Interviewer: The target is a DUF6318 domain-containing protein: MKLESYDTSAGTYSPATRTQPAKNVPKPIKPKNMNENSEEGFYSSLAFMAASMQYLMTTGDSQYTEQVKLHPEEKKNYDIMVEQYSVLQTGEVWFEDPKYVITLETSSSNKSGKYYLWPATITVAVGTYLVAAGQVRDMPANERKTSSKVVMRGEYTGGVWELAGIQALSSTVKP

The starting minibinder is: MSEEEERRERRRRMLERMLERMEEKLESFKERRSSGSSSDDAAEDEAEELAELLVLRYRFQQALFREEDDEEEEERRR

Designer: All structures and binding outcomes here are computer predictions rather than measurements.

Interviewer: How do the binder mutations L50V and F65L affect the bound state?

Designer: Its predicted stability is essentially unaltered. Neither design has a reliable placement on the target, so there are no contacts to interpret. The start remains our reference, the best design so far, on which each variant is built.

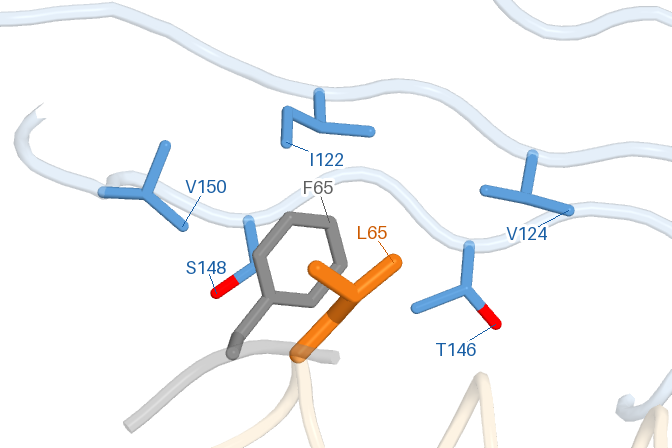
F65L, with the old binder overlaid on the new pose: old side chain gray, new orange, and target Ile122, Val124 and Val150 blue. Throughout, dashed lines are the polar contacts of just the one model drawn; the text counts only contacts that most of the models share.

Interviewer: Is the effect of R33M with E48S on affinity positive, negative or null?

Designer: About null, as predicted. Binder Met33 only grazes target Glu92, and Ser48 brushes target Ala132 and Gln135, perhaps too lightly to matter. Neither is kept.

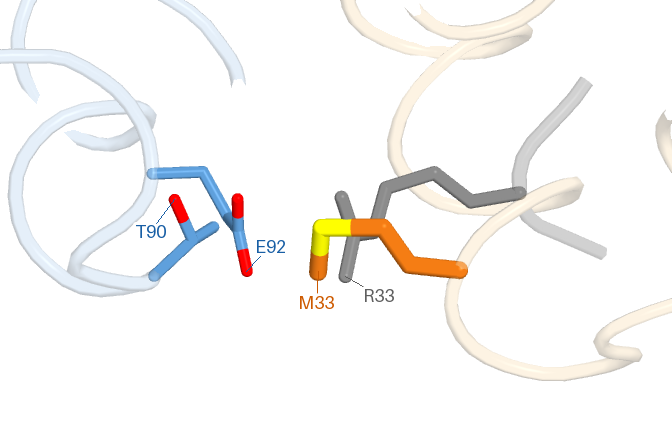
R33M beside target Thr90 and Glu92.

Interviewer: Is binding lower or higher after E27K and E72Y?

Designer: Neither; predicted binding is much the same. The binder's placement remains uncertain, and the reference stands.

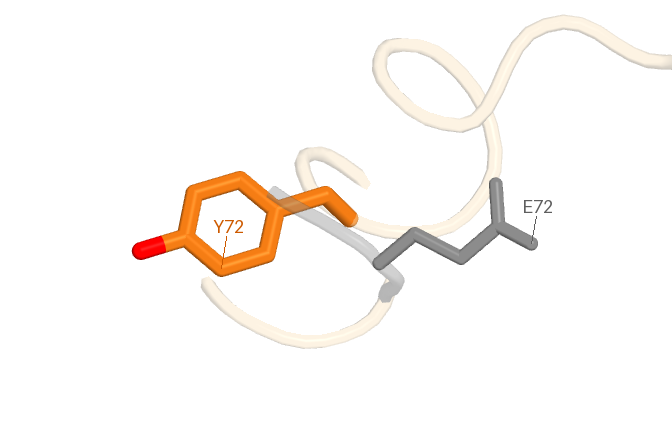
E72Y, with the old binder overlaid on the new pose and no target residue close enough to draw.

Interviewer: Would the L54I, E68I variant bind less well than the reference?

Designer: Yes, it is expected to bind less well, so both are dropped. Without a dependable pose, contacts cannot say why.

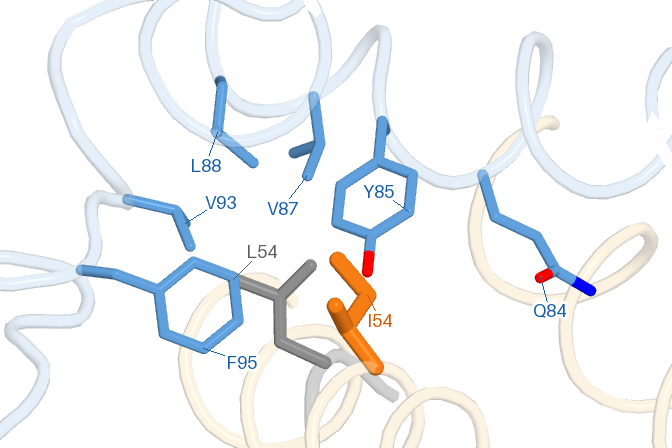
L54I near target Leu88, Val93 and Phe95.

Interviewer: The R57L, R66L variant and the reference bind about equally. True or false?

Designer: False; it is predicted to bind better and becomes the reference. A defined pose emerges. Leu57, on the binder's second helix, rests against target Met81, Gln84 and Tyr85. Loop residue Leu66 meets a patch including target His71 and Ile166, with backbone hydrogen bonds to target Gly165 and Gln167. Leucine is probably easier to bury than charged arginine, though either mutation could be responsible.

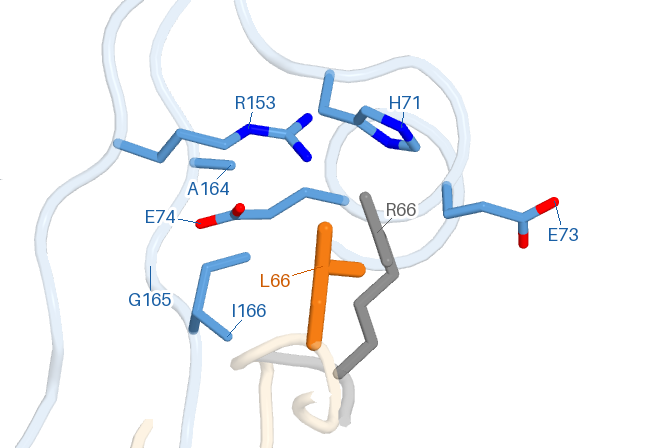
R66L near target His71, Gly165 and Ile166.

Interviewer: With F29W and F65M, would the complex be more or less stable?

Designer: More stable in the model, and both carry forward. Binder Trp29 touches target Val87 and Thr90 more lightly than phenylalanine does. Met65 keeps target Ile122, loses Val150 and makes a backbone hydrogen bond to target Gln167. Binder Leu50 also gains target Glu92 and Ala132, but these mixed changes offer no clear explanation.

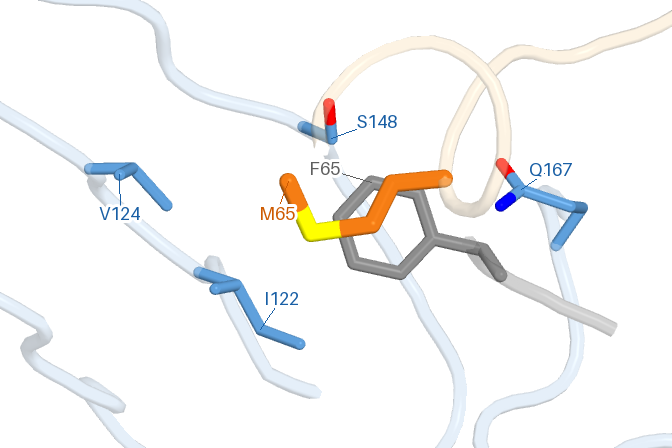
F65M near target Ile122 and Gln167, with the old binder overlaid on the new pose.

Interviewer: What do L50F, Y58F, F60V and E67Y do to the bound state?

Designer: They are predicted to destabilise it greatly and are discarded. Removing binder Tyr58's hydroxyl loses hydrogen bonds to the backbone of target Val124 and Glu143. The smaller Val60 gives up phenylalanine's packing against target Asn77 and Met81, and the pose shifts. Either loss could contribute.

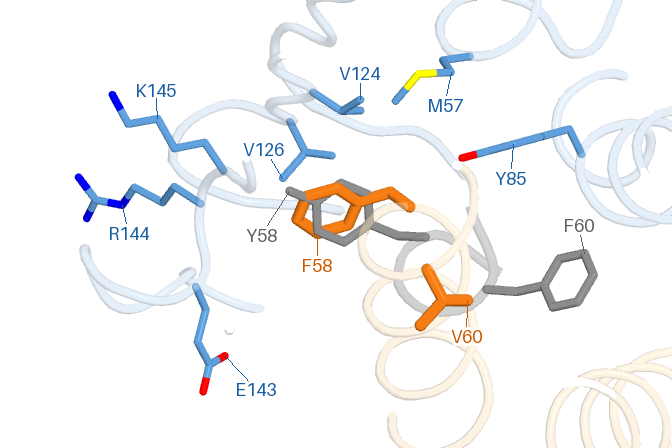
Y58F and F60V, with target Val124, Val126 and Glu143.

Interviewer: Are E46V, L54M, L57I and Q61W together positive, negative or null for affinity?

Designer: Strongly negative in the prediction, so the reference holds. Binder Gln61 hydrogen-bonds to target Tyr85; tryptophan loses that bond while reaching target Met53 and Tyr100. That may be costly. Ile57 keeps leucine's partners, while Met54 trades target Trp94 and Leu130 for Leu88.

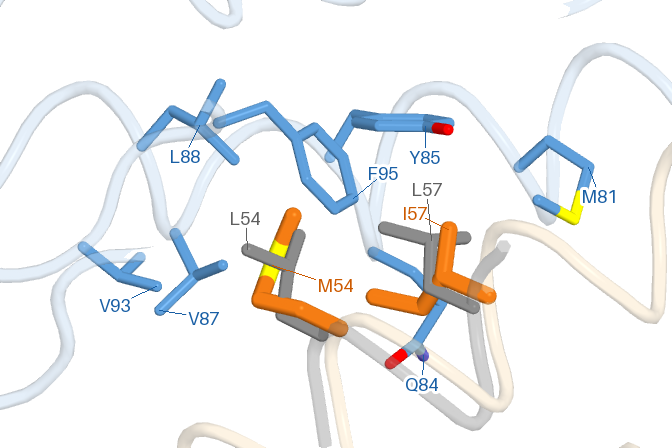
L54M and L57I near target Met81, Tyr85, Leu88 and Phe95.

Interviewer: Does binding rise or fall with L19Y, E23V, Q61F and L64K?

Designer: Predicted binding falls sharply, and none is retained. Binder Phe61 adds nonpolar contacts but cannot hydrogen-bond to target Tyr85. Lys64 largely loses leucine's packing against target Asn77 and Met81, where a charge may be unwelcome. The pose also moves, complicating any attribution.

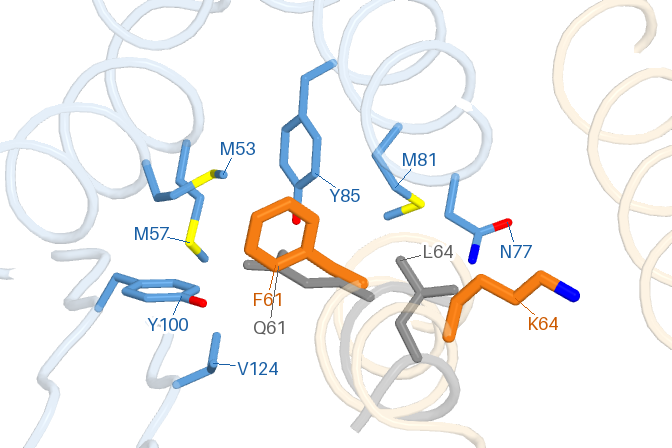
Q61F and L64K near target Asn77, Met81 and Tyr85.

Interviewer: Would a variant with L15F, L19V, E46R and L50N bind less well than the reference?

Designer: Yes, far less well by prediction, so it is set aside. Arg46 removes the binder's negative charge near target Glu92 but loses contact with Ala133. Asn50 replaces leucine with a polar amide against target Val93 and Ala132, plausibly a poor match for that nonpolar surface.

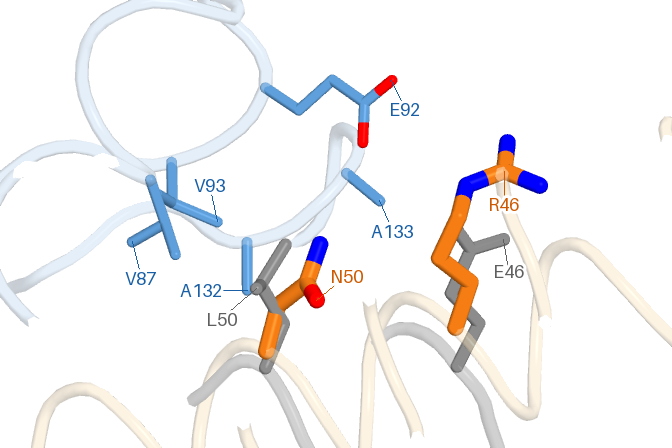
L50N and E46R near target Glu92, Val93, Ala132 and Ala133.

Interviewer: True or false: M65F with E68D binds about as well as the reference?

Designer: False; modelled binding is worse, and neither is adopted. Binder Phe65 regains target Val150 and Gly165 but loses the backbone hydrogen bond to Gln167, while Asp68 merely skims target Leu169. Flexible methionine may accommodate that bond better, although the comparison includes both mutations.

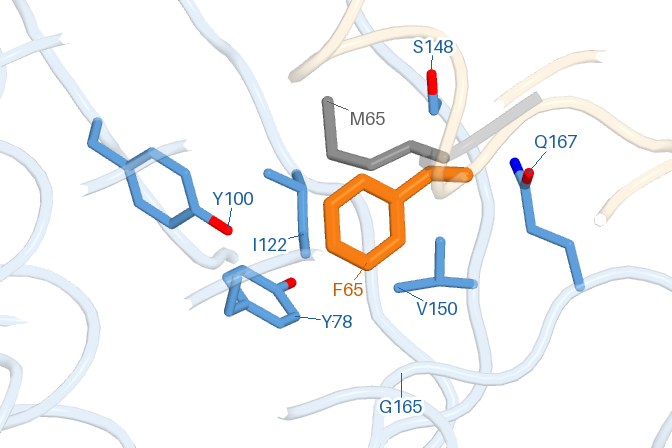
M65F near target Ile122, Val150 and Gln167.

Interviewer: Would A43R and L54M make the complex more or less stable?

Designer: More stable, as computed, giving a new reference. Unlike alanine, binder Arg43 reaches the target, forming a salt bridge with its Glu92 and a hydrogen bond to its Ala133 backbone. Met54 keeps target Val93 and Phe95 and adds Leu88. L54M also appears in an earlier, much poorer variant, so it guarantees nothing alone.

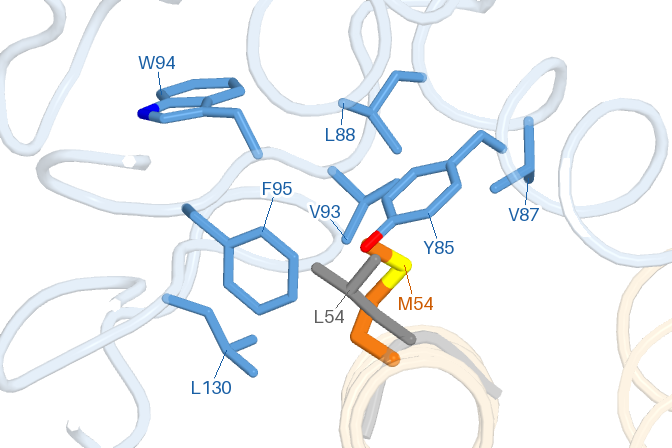
L54M among target Leu88, Val93 and Phe95.

Interviewer: How would you characterise the impact of R43F and L57I on the bound state?

Designer: It is about unchanged in the model, so the reference stays. Binder Phe43 loses arginine's bonds to target Glu92 and Ala133, and Ile57 loses target Met81. Extra packing by binder Met54 and Tyr58 may compensate, or that salt bridge may matter little.

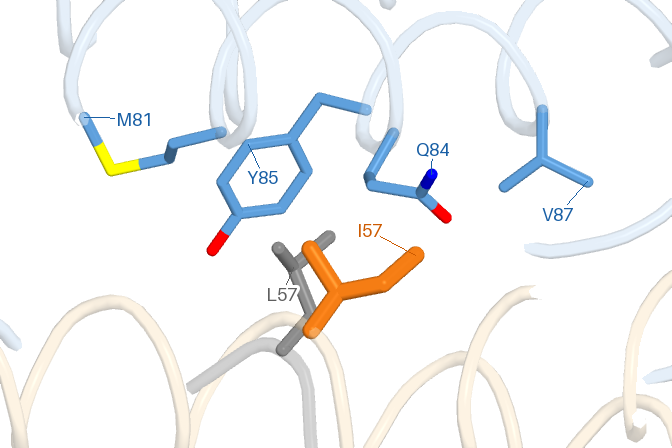
L57I beside target Met81, Gln84 and Tyr85.

Interviewer: Is the effect of E4D and A47L on affinity positive, negative or null?

Designer: Heavily negative, the model predicts, and both are rejected. The binder no longer has a trustworthy pose. In the reference, its Glu4 makes no lasting contact, whereas Ala47 sits against target Gln135. Crowding by the larger leucine is therefore a reasonable guess.

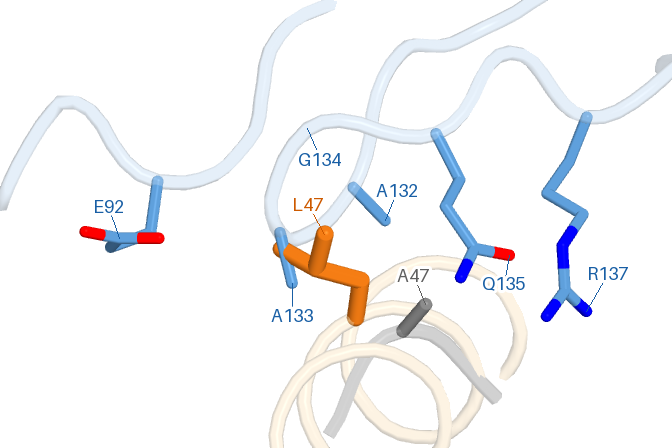
A47L, with the variant overlaid on the earlier pose, near target Ala132, Gln135 and Arg137.

Interviewer: Is binding lower or higher after R43F, E44D, E48L and L66E?

Designer: Much lower by prediction, leaving the reference in place. Binder Phe43 loses the salt bridge to target Glu92, and the shorter Asp44 loses the one to target Arg137. Leu48 packs against that arginine, while Glu66 makes only glancing contacts. Losing both bridges might contribute, but the cause is unresolved.

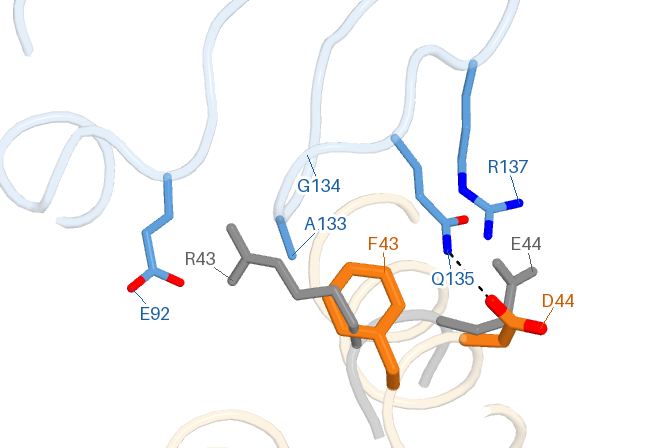
R43F and E44D near target Glu92, Gln135 and Arg137.

Interviewer: Would the L15F, E44R, A47S, L53H variant bind less well than the reference?

Designer: No, it is predicted to bind better, and it takes over. Binder Ser47 keeps alanine's contact with target Gln135 and adds hydrogen bonds to target Arg137 and the Ala132 backbone. His53 exchanges packing on target Val87 for a hydrogen bond to Gln84, and Phe15 sits more firmly against target Asn77. Arg44 makes a backbone hydrogen bond to target Arg137. The salt bridges from binder positions 43 and 44 both disappear, so neither seems essential.

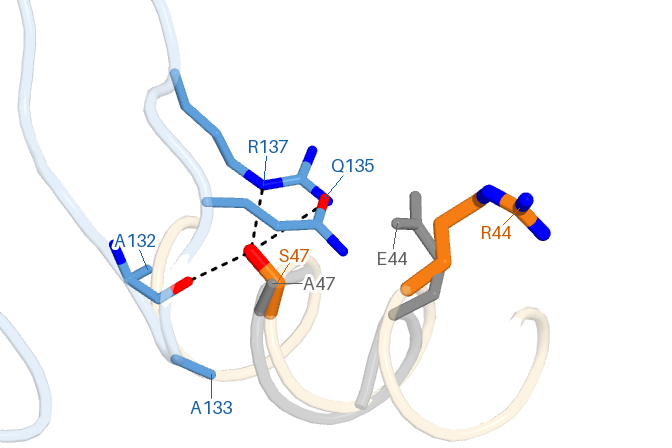
A47S and E44R near target Ala132, Gln135 and Arg137.

Interviewer: F15P, E48M, M54A and E67Y leave binding about equal to the reference. True or false?

Designer: False; computed binding is worse, so none carries forward. Binder Ala54 retains only target Phe95, giving up Tyr85, Leu88 and Val93 and probably leaving a gap. Pro15 has less contact with target Asn77 and may also disturb the binder's first helix.

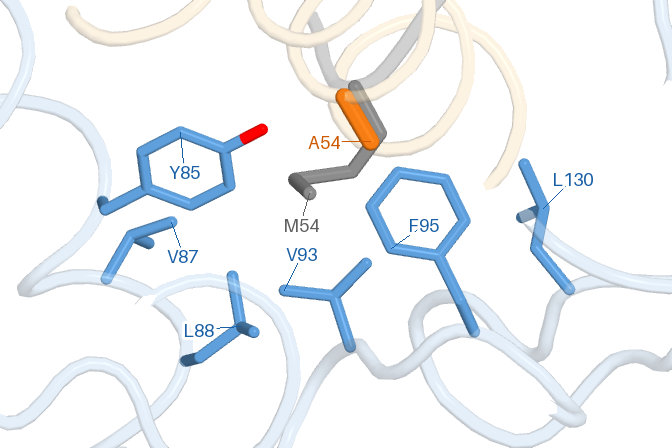
M54A near target Tyr85, Leu88, Val93 and Phe95.

Interviewer: Which design is best overall?

Designer: The one carrying L15F, F29W, A43R, E44R, A47S, L53H, L54M, R57L, F65M and R66L. It is predicted to bind far better than the start, with a confidently modelled interface.

Its sequence is: MSEEEERRERRRRMFERMLERMEEKLESWKERRSSGSSSDDARRDESEELAEHMVLLYRFQQALMLEEDDEEEEERRR

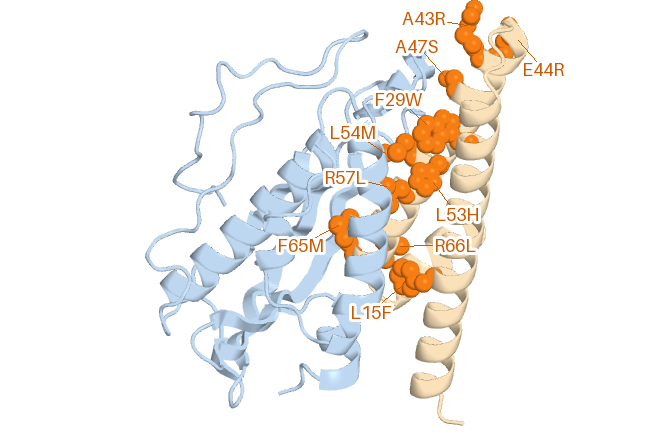
The final complex, target pale blue and binder pale orange, with side chains that differ from the start as orange spheres.

Interviewer: What does this target want from a binder?

Designer: The predictions favor a second helix that combines nonpolar packing with well-placed hydrogen bonds. Binder Leu50 and Met54 cover the patch around target Val93. Leu57, Phe60 and Leu64 gather around target Met81, and Met65 meets target Ile122 and Val124. From the first helix, Phe15, Leu19, Met22 and Leu26 line the target helix from Asn77 to Val87.

For hydrogen bonding, they favor a small serine at binder position 47, His53 facing target Gln84, Tyr58 reaching the target's Val124 backbone, and Gln61 pairing with target Tyr85.

They disfavor variants with bulk at binder position 47, aromatics at 61, polar or charged residues at 50 or 64, small side chains at 54 or 60, or no hydroxyl at 58. Because the mutations always come in groups, each of these preferences is an inference.